# Side-chain edits at the interface of a minibinder and a bacterial BFN domain

A tryptophan on one strand of the target, a bacterial BFN domain-containing protein, lay beneath the third helix of an 81-residue minibinder. The site around it took in the edge of a target β-sheet and a helical stretch near the target's C-terminus. All structures and binding outcomes described here were predicted by computer, and none was measured.

Target sequence: MRILGLIFDPNLNTTVVVLLDPERERVLPIWIGPMEGNAIAIGMEKVATPRPMTHDLMKNFLEQFHVTVSKVVVTDLTDDTFYASVYLGVDGKELALDARPSDAIALAVRMEAPIYCAERVMEAAAELGLLKQRSDFSESEDMKRWLENLNPDDFGKYKM

Starting binder sequence: HNLFPFGYFQININDFKSTDDLVEFLKELFEKNEVSEFPFEQSEKVLRKYENSEKRRKVFTLILIFAIQAVVEQVKKLKRQ

Folding the sequences together gives this model.
Amino acid sequence: MRILGLIFDPNLNTTVVVLLDPERERVLPIWIGPMEGNAIAIGMEKVATPRPMTHDLMKNFLEQFHVTVSKVVVTDLTDDTFYASVYLGVDGKELALDARPSDAIALAVRMEAPIYCAERVMEAAAELGLLKQRSDFSESEDMKRWLENLNPDDFGKYKM
Amino acid sequence: HNLFPFGYFQININDFKSTDDLVEFLKELFEKNEVSEFPFEQSEKVLRKYENSEKRRKVFTLILIFAIQAVVEQVKKLKRQ
């Protein structure tokens, strides 16, 4: 996965991080808070800040103890909630920490770690209408069905 | 405006002051990326249904995510050619 972009809405106080699966060329939207979106944006643009922000402090802390981040994985989508794990390397051993996807992504950007998404998450997102489902119908017809079933209350339902 | 394909983007929903602003953005996006199979008429109908609703911004975001998916799929098609 790679970070394709961010969609900000200051009036609704929300941000969407849009992930791209480069092999299947599908997107995964994850609704996050505005502060979490800003943390990702700062990391992506490598903006210098006067004081270390929380995720910068986390990076510094890991580096002081010689801990690496080998990867982050968006592991599950259950009950409209996305879950993630941060994989740490400590003395040649691997440890997985549970994390919000927003925090895992913000850290991965700073540590230059690869971002993965479990296939079951992509399948669950497709079944929930976050992605175009695979079907025997044309892509245009799938898009029209999605629009016919569009419910604004689905906005922000599938969160970090 | 970088108009995407596989470049990092940031979009602020406040930049779309009306449905016409979003529709114009989508037309530019799709022209640049050679997207031909997007249901513009149906999308505009949905956008206008919510034009005066509290849910307008939510609908803008959902349609935009859908459009981004359409662009990604078109870039995939062009790579196979």
């Amino acid at each position: 996965m790679r970070i394709l972009g961010l969609i900000f809405d200051p009036n609704l106080n929300t941000t969407v991080v849009v992930l791209l699966d480069p092999e299947r060329e599908r997107v995964l939207p994850i609704w996050i808070g505005p502060m979490e979106g800003n943390a990702i944006a700062i990391g992506m643009e490598k903006v210098a800040t006067p004081r270390p922000m929380t995720h910068d402090l986390m990076k510094n802390f890991l580096e002081q103890f010689h801990v690496t981040v080998s990867k982050v994985v968006v592991t599950d989508l259950t009950d409209d909630t996305f879950y993630a794990s941060v994989y740490l390397g400590v003395d040649g051993k691997e440890l997985a920490l549970d994390a919000r996807p927003s925090d895992a992504i913000a850290l991965a950007v700073r540590m230059e770690a690869p971002i993965y998404c479990a296939e079951r998450v992509m399948e669950a997102a497709a079944e929930l209408g976050l992605l175009k489902q695979r079907s025997d119908f044309s892509e245009s017809e799938d898009m029209k069905r999605w629009l016919e079933n569009l419910n604004p209350d689905d906005f922000g339902k599938y969160k970090m | 405006h970088n108009l995407f394909p596989f470049g990092y983007f940031q979009i602020n929903i406040n930049d779309f002051k009306s449905t016409d602003d979003l529709v114009e953005f989508l037309k530019e996006l799709f022209e640049k990326n050679e997207v031909s199979e997007f249901p513009f008429e149906q999308s505009e109908k949905v956008l206008r249904k919510y034009e005066n609703s509290e849910k307008r911004r939510k609908v803008f975001t959902l349609i935009l995510i859908f459009a981004i998916q359409a662009v990604v799929e078109q870039v995939k098609k062009l790579k196979r050619q």

In the starting design, binder residues F9, I11 and I13 formed backbone hydrogen bonds along the target strand from L4 to F8. The binder's third helix crossed target P29 and W31, while its second helix faced target K144, L147 and P152. Each variant was made from the best design so far and compared with it.

## Along the binder's third helix

The first variant combined E73K and K76F. Binder E73 had formed a salt bridge with target K132 but also sat near the acidic E139, and binder K76 had rested against target E25. The predicted effect was positive, and both edits were carried forward. K73 now paired with target E139, while F76 covered target L20 and P22 as well as E25. Relief of charge repulsion and added nonpolar contact were both plausible causes, although their contributions could not be separated.

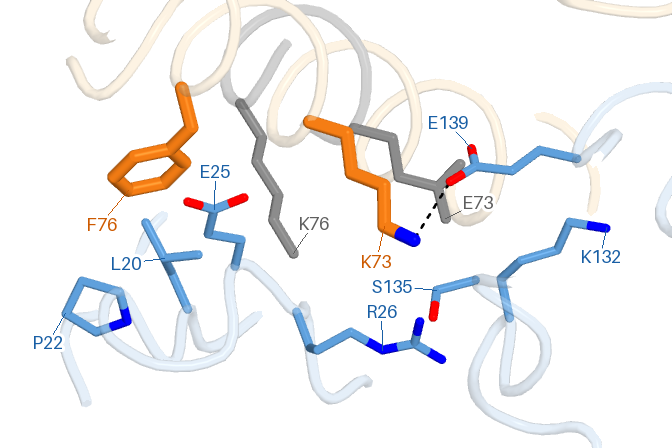
E73K and K76F near target L20, P22, E25, K132 and E139, with old side chains in gray, new ones in orange and target residues in blue. Each close-up shows one of several predicted models, with close polar atoms joined by dashes; the discussion ignores those that don't recur across predictions.

K58Q and T61L altered the other end of the helix, where binder K58 had touched target L12 and P152 and binder T61 had only grazed target I7 and V16. The pair had a neutral predicted effect and was not kept. Q58 lay against target L12 and F155, and L61 reached target I7, V16 and W31. Binder V59 and I63 lost contacts with target L150 and L147, which may have offset the leucine's closer fit.

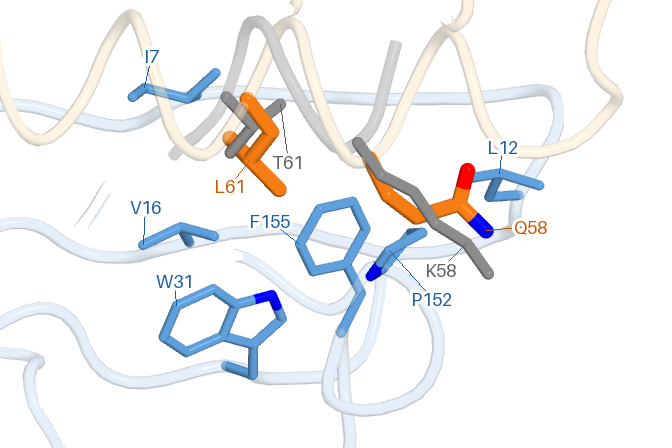
K58Q and T61L among target I7, L12, V16, W31, P152 and F155.

In the variant carrying R57N and F76H, the binder's original arginine had held a salt bridge to target D9 beside N11 and L12, and its phenylalanine had covered target L20, P22 and E25. Predicted binding was essentially unchanged, so the best design so far stood. N57 hydrogen-bonded to target D9, and H76 to target E25. Each position retained an acidic partner, which perhaps compensated for the reduced packing.

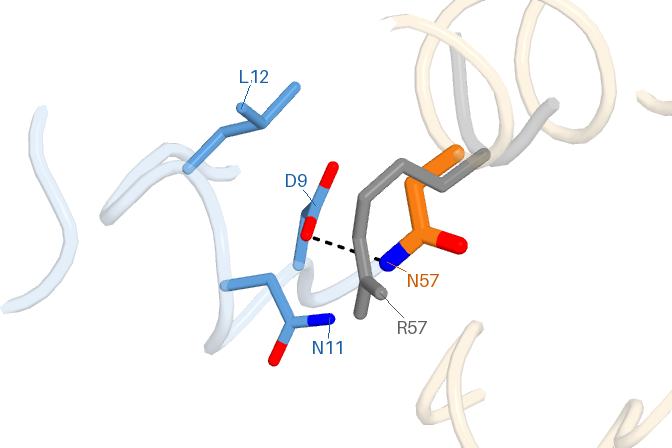
R57N beside target D9, N11 and L12.

I68Y was paired with R80K. Binder I68 had made only glancing contact with target L4, I7, V18 and V27, while binder R80 had formed a salt bridge with target E25. The predicted effect was negligible, and neither edit was adopted. Y68 remained at the margin of target L4 and V27, and K80 preserved the salt bridge, so the target probably met much the same surface as before.

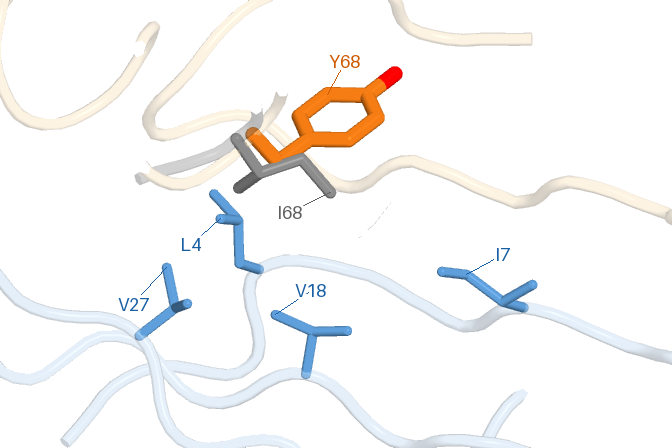
I68Y with target L4, I7, V18 and V27.

## The binder's N-terminal segment and second helix

N12H changed a binder strand residue that had touched target P10, and the accompanying S43T changed a second-helix residue that had scarcely reached target L147. Together they left the prediction about where it was and were set aside. H12 leaned on target F8 instead of P10, apparently an even exchange. T43, only a methyl group larger than serine, still made little contact with target L147.

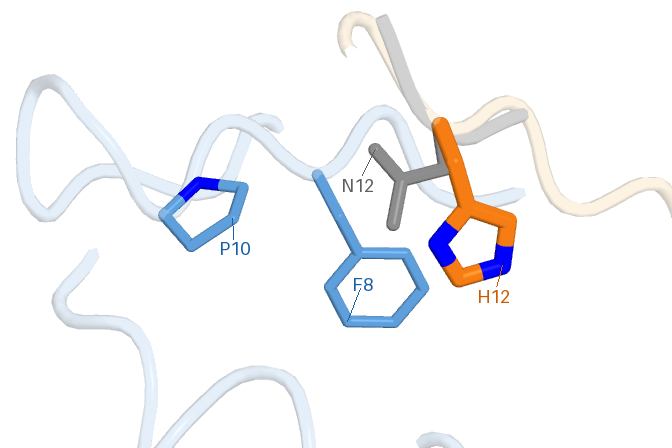
N12H next to target F8 and P10.

F6L and Y50R replaced two aromatic residues of the binder. F6 had lain against target L4 and L20, with a backbone hydrogen bond to R2, and Y50 had rested on target P152. The predicted effect was neutral, and the edits were dropped. L6 kept only the backbone bond, while R50 hydrogen-bonded to the backbone of target L150. Neither ring seemed essential, though new contacts elsewhere, including binder I63 with target L150, may have masked a cost.

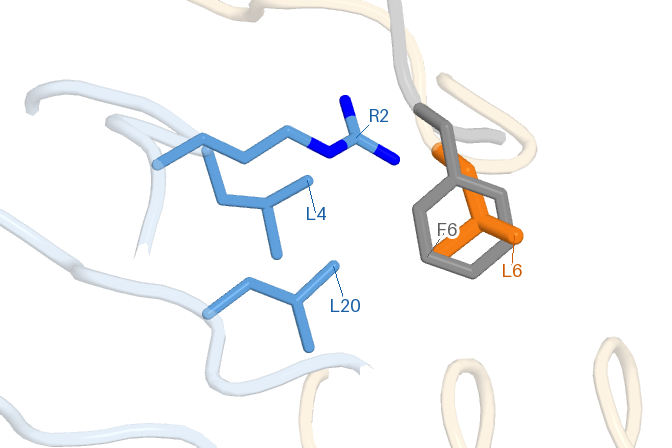
F6L alongside target R2, L4 and L20.

## The target's sheet and adjoining loops

K58R and V72L enlarged two residues of the binder's third helix. K58 had contacted target L12 and P152, and V72 had contacted target L20 and E25. Here the predicted effect was negative, and the variant was discarded. R58 formed a salt bridge with target D153, and L72 settled against target L4 and L20. Meanwhile, binder Q69 lost its hydrogen bond to the target E25 backbone and its contact with R26. That disturbance may have outweighed the new salt bridge, but neither edit could be blamed individually.

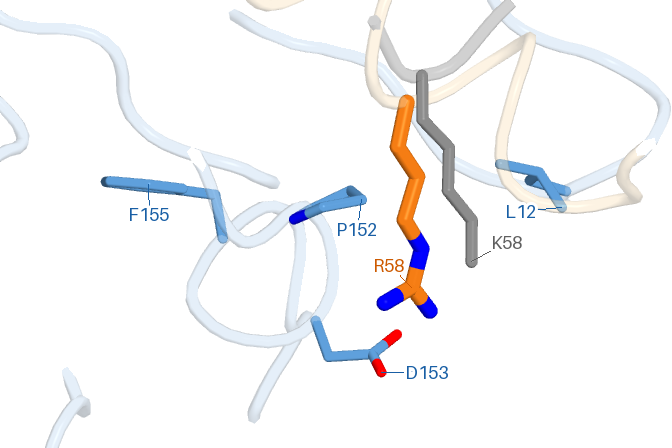
K58R amid target L12, P152, D153 and F155.

The single edit I65E put a carboxylate where the binder's isoleucine had packed against target P29 and W31. Its predicted effect was negative, so isoleucine stayed. E65 still touched target P29 but no longer engaged the tryptophan. A charged group is costly to remove from water, and this nonpolar patch probably offered too little in return for that cost and the lost packing.

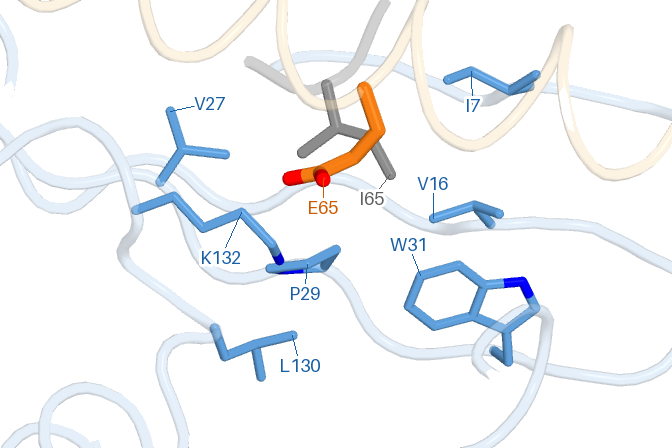
I65E with target P29 and W31 and the surrounding I7, V16, V27, L130 and K132.

Y50A and F76L trimmed binder rings that had touched target P152 and the target's L20, P22 and E25 patch, respectively. No appreciable predicted effect followed, and the best design so far was retained. A50 had no stable contact with the target, whereas L76 still reached P22 and E25. The result again suggested that the tyrosine was dispensable, and that position 76 did not require an aromatic ring.

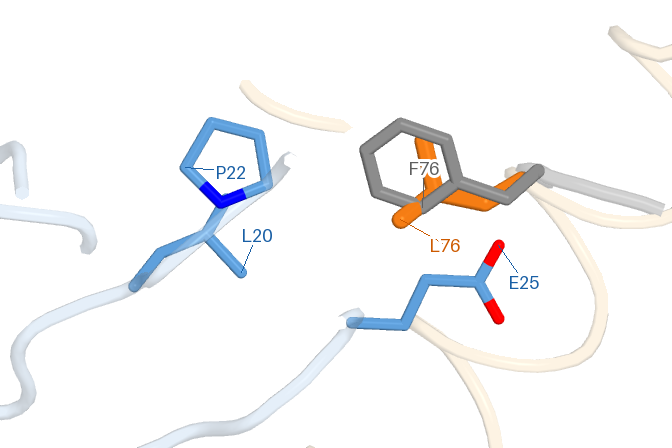
F76L against target L20, P22 and E25.

F9H came together with R80Q. Binder F9 had paired through its backbone with target L4 and L6 while laying its ring on L4, G5 and V18, and binder R80 had formed an ion pair with target E25. The combination had a negative predicted effect and was not carried forward. H9 preserved the backbone bonds but lost the packing, and Q80 held target E25 by a hydrogen bond. A smaller, more polar ring likely suited the hydrophobic patch less well, although the missing salt bridge could also have contributed.

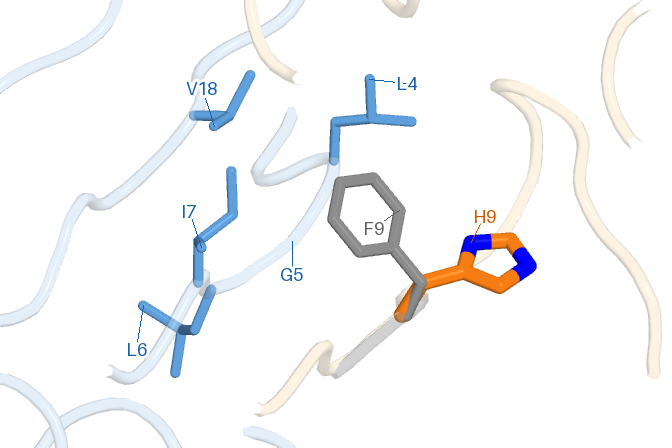
F9H over target L4, G5, L6, I7 and V18.

## The target's helices and C-terminal loop

S43F, made alone, replaced the serine of the binder's second helix that had only brushed target L147. The predicted effect was positive, and this variant became the best design so far. F43 packed against target M143 and L147. The nearby binder loop also shifted its contacts, with F38 gaining target E139 and S140 and P39 losing target M143, K144 and L147. Phenylalanine probably spanned a gap to the hydrophobic face of the target helix that serine and threonine were too short to cross.

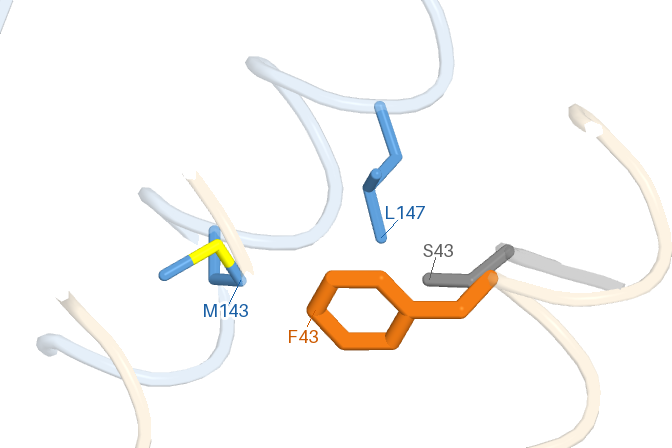
S43F facing target M143 and L147.

Q10H edited a binder strand residue that had rested on target F8 and hydrogen-bonded to E45 on a target helix. The edit proved neutral in the prediction, and glutamine was kept. H10 reproduced both interactions, presumably because histidine, like glutamine, offers a hydrogen-bond donor on a side chain of moderate size.

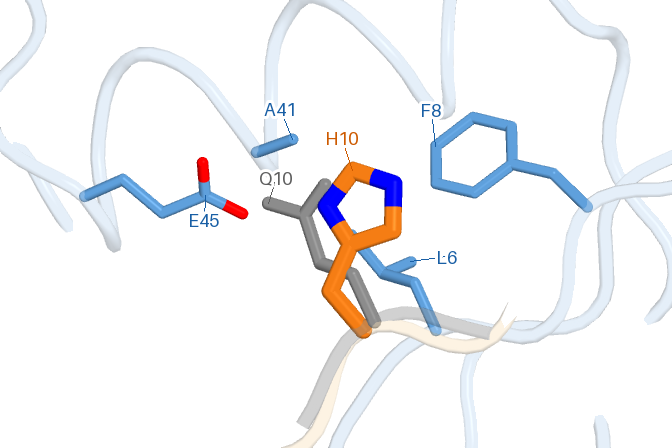
Q10H among target L6, F8, A41 and E45.

L62I was combined with K73S. Binder L62 had nestled among target W31, L150, P152 and F155, and binder K73 had touched target E139 while lying near the positively charged R26. With little predicted effect either way, the pair was left out. I62 lost target W31 but held the other partners, and S73 merely skimmed target E25. Lysine thus appeared unnecessary at position 73, and any earlier benefit there may have come from removing the glutamate.

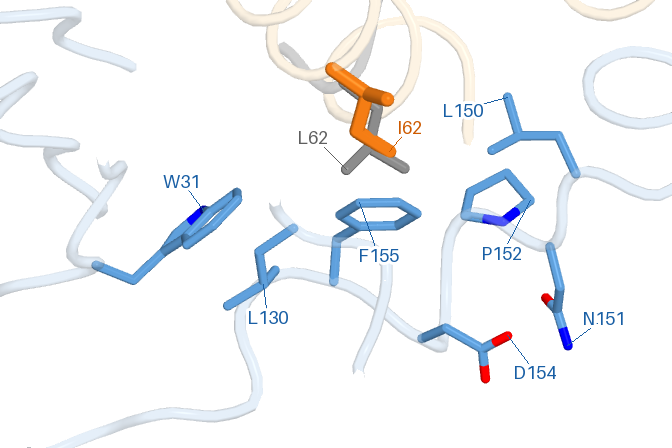
L62I surrounded by target W31, L150, P152 and F155.

## The sheet edge and the binder's loop before the second helix

V72Y introduced a large ring where the binder's valine had met target L20 and E25. The predicted effect was neutral, and valine remained. Y72 packed against target L4 and L20 while binder F6 lost its hold on L20, so one contact seemed to replace another. Because L72 had reached the same target residues, extra bulk at this position was unlikely by itself to explain the result of K58R with V72L.

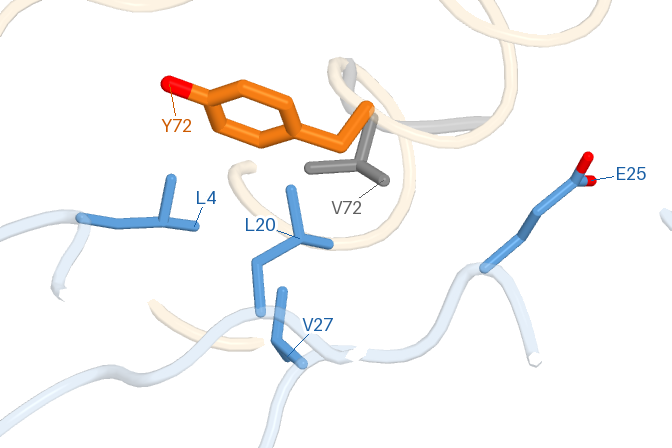
V72Y near target L4, L20, E25 and V27.

F38K placed a charge in the binder loop, at a phenylalanine that had contacted target E139, S140 and M143. Predicted binding hardly moved, and the edit was not retained. K38 made no lasting contact with the target, and the other contacts were unchanged. The ring's packing therefore seemed to contribute little, which suggested that the gain from S43F had come from F43 itself more than from the new contacts of F38.

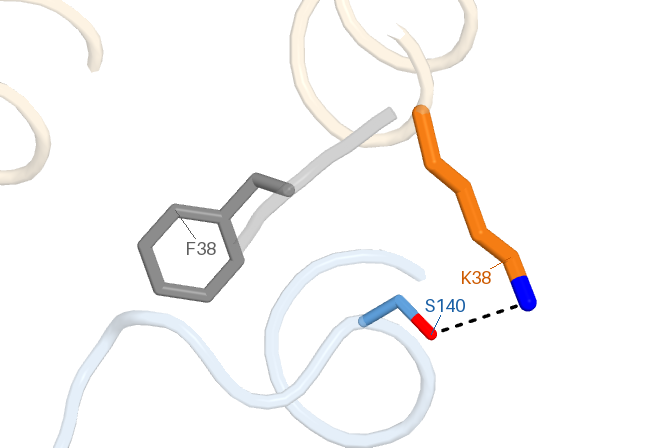
F38K near target S140, with the old binder superimposed on the new pose.

F9Y and R57M were made together. The ring of binder F9 had sat on target L4, G5 and V18, and binder R57 had paired with target D9 while touching N11 and L12. The predicted effect was strongly negative, and the variant was rejected. Y9 kept the backbone bonds but lost the packing, as H9 had, and M57 made only faint contact with target D9 and N11. The nonpolar patch may have had no place for a hydroxyl group. However, methionine also left target D9 without the polar partner that arginine or asparagine had supplied, so either edit or both could have been responsible.

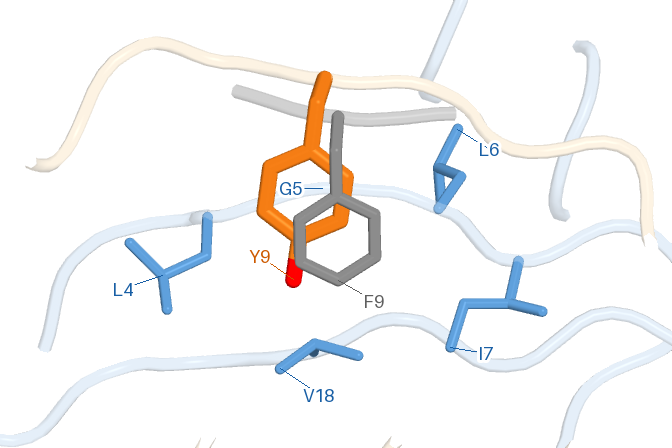
F9Y over target L4, G5, L6, I7 and V18.

Q10F was tried with F38M. Binder Q10 had touched target F8 and hydrogen-bonded to E45, and binder F38 had lain along target E139, S140 and M143. The net predicted effect was neutral, leaving the best design so far in place. F10 spread across target L6, F8, A41, M44 and E45, while M38 kept only target M143. The broader packing may have been balanced by the loss of the glutamine's hydrogen bond and of binder Y8's contacts with target I3 and G5.

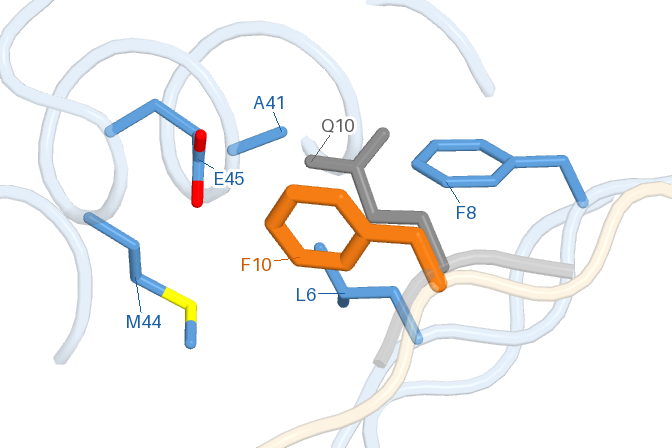
Q10F among target L6, F8, A41, M44 and E45.

## The whole interface

The best design overall carried S43F, E73K and K76F. Relative to the start, their combined predicted effect was large and positive, and the interface was modelled with confidence.

Final binder sequence: HNLFPFGYFQININDFKSTDDLVEFLKELFEKNEVSEFPFEQFEKVLRKYENSEKRRKVFTLILIFAIQAVVKQVFKLKRQ

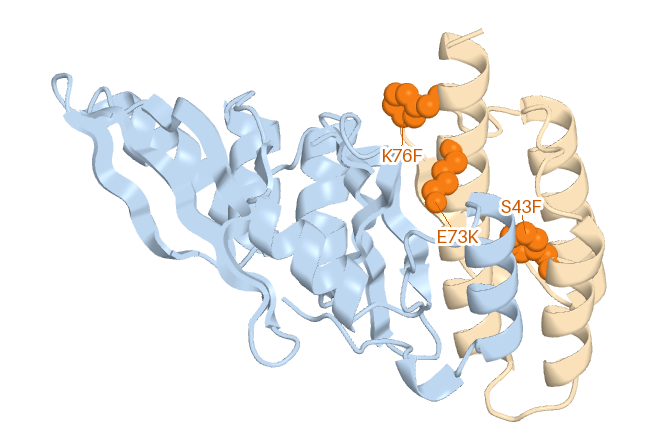
The final complex, with the target in pale blue, the binder in pale orange and the side chains changed by S43F, E73K and K76F as orange spheres.

The predictions favored a binder that paired a strand with target L4 to F8 and brought nonpolar side chains to three hydrophobic patches. These were phenylalanine at binder position 9 against target L4, G5 and V18, isoleucine at 65 against target P29 and W31, and phenylalanine at 43 against target M143 and L147. Single edits supported positions 43 and 65, whereas the case for position 9 rested on paired edits.

More tentatively, the predictions favored a non-acidic residue at binder position 73 near target E139, an uncharged side chain at 76 beside target P22 and E25, and a polar partner for target D9 at 57. Binder positions 10, 38 and 50 tolerated quite different side chains, and added contacts at 10 or 61 brought no evident gain. The changes to avoid, by these predictions, were an acidic residue over target W31, a polar ring at binder position 9, and the combination of K58R with V72L.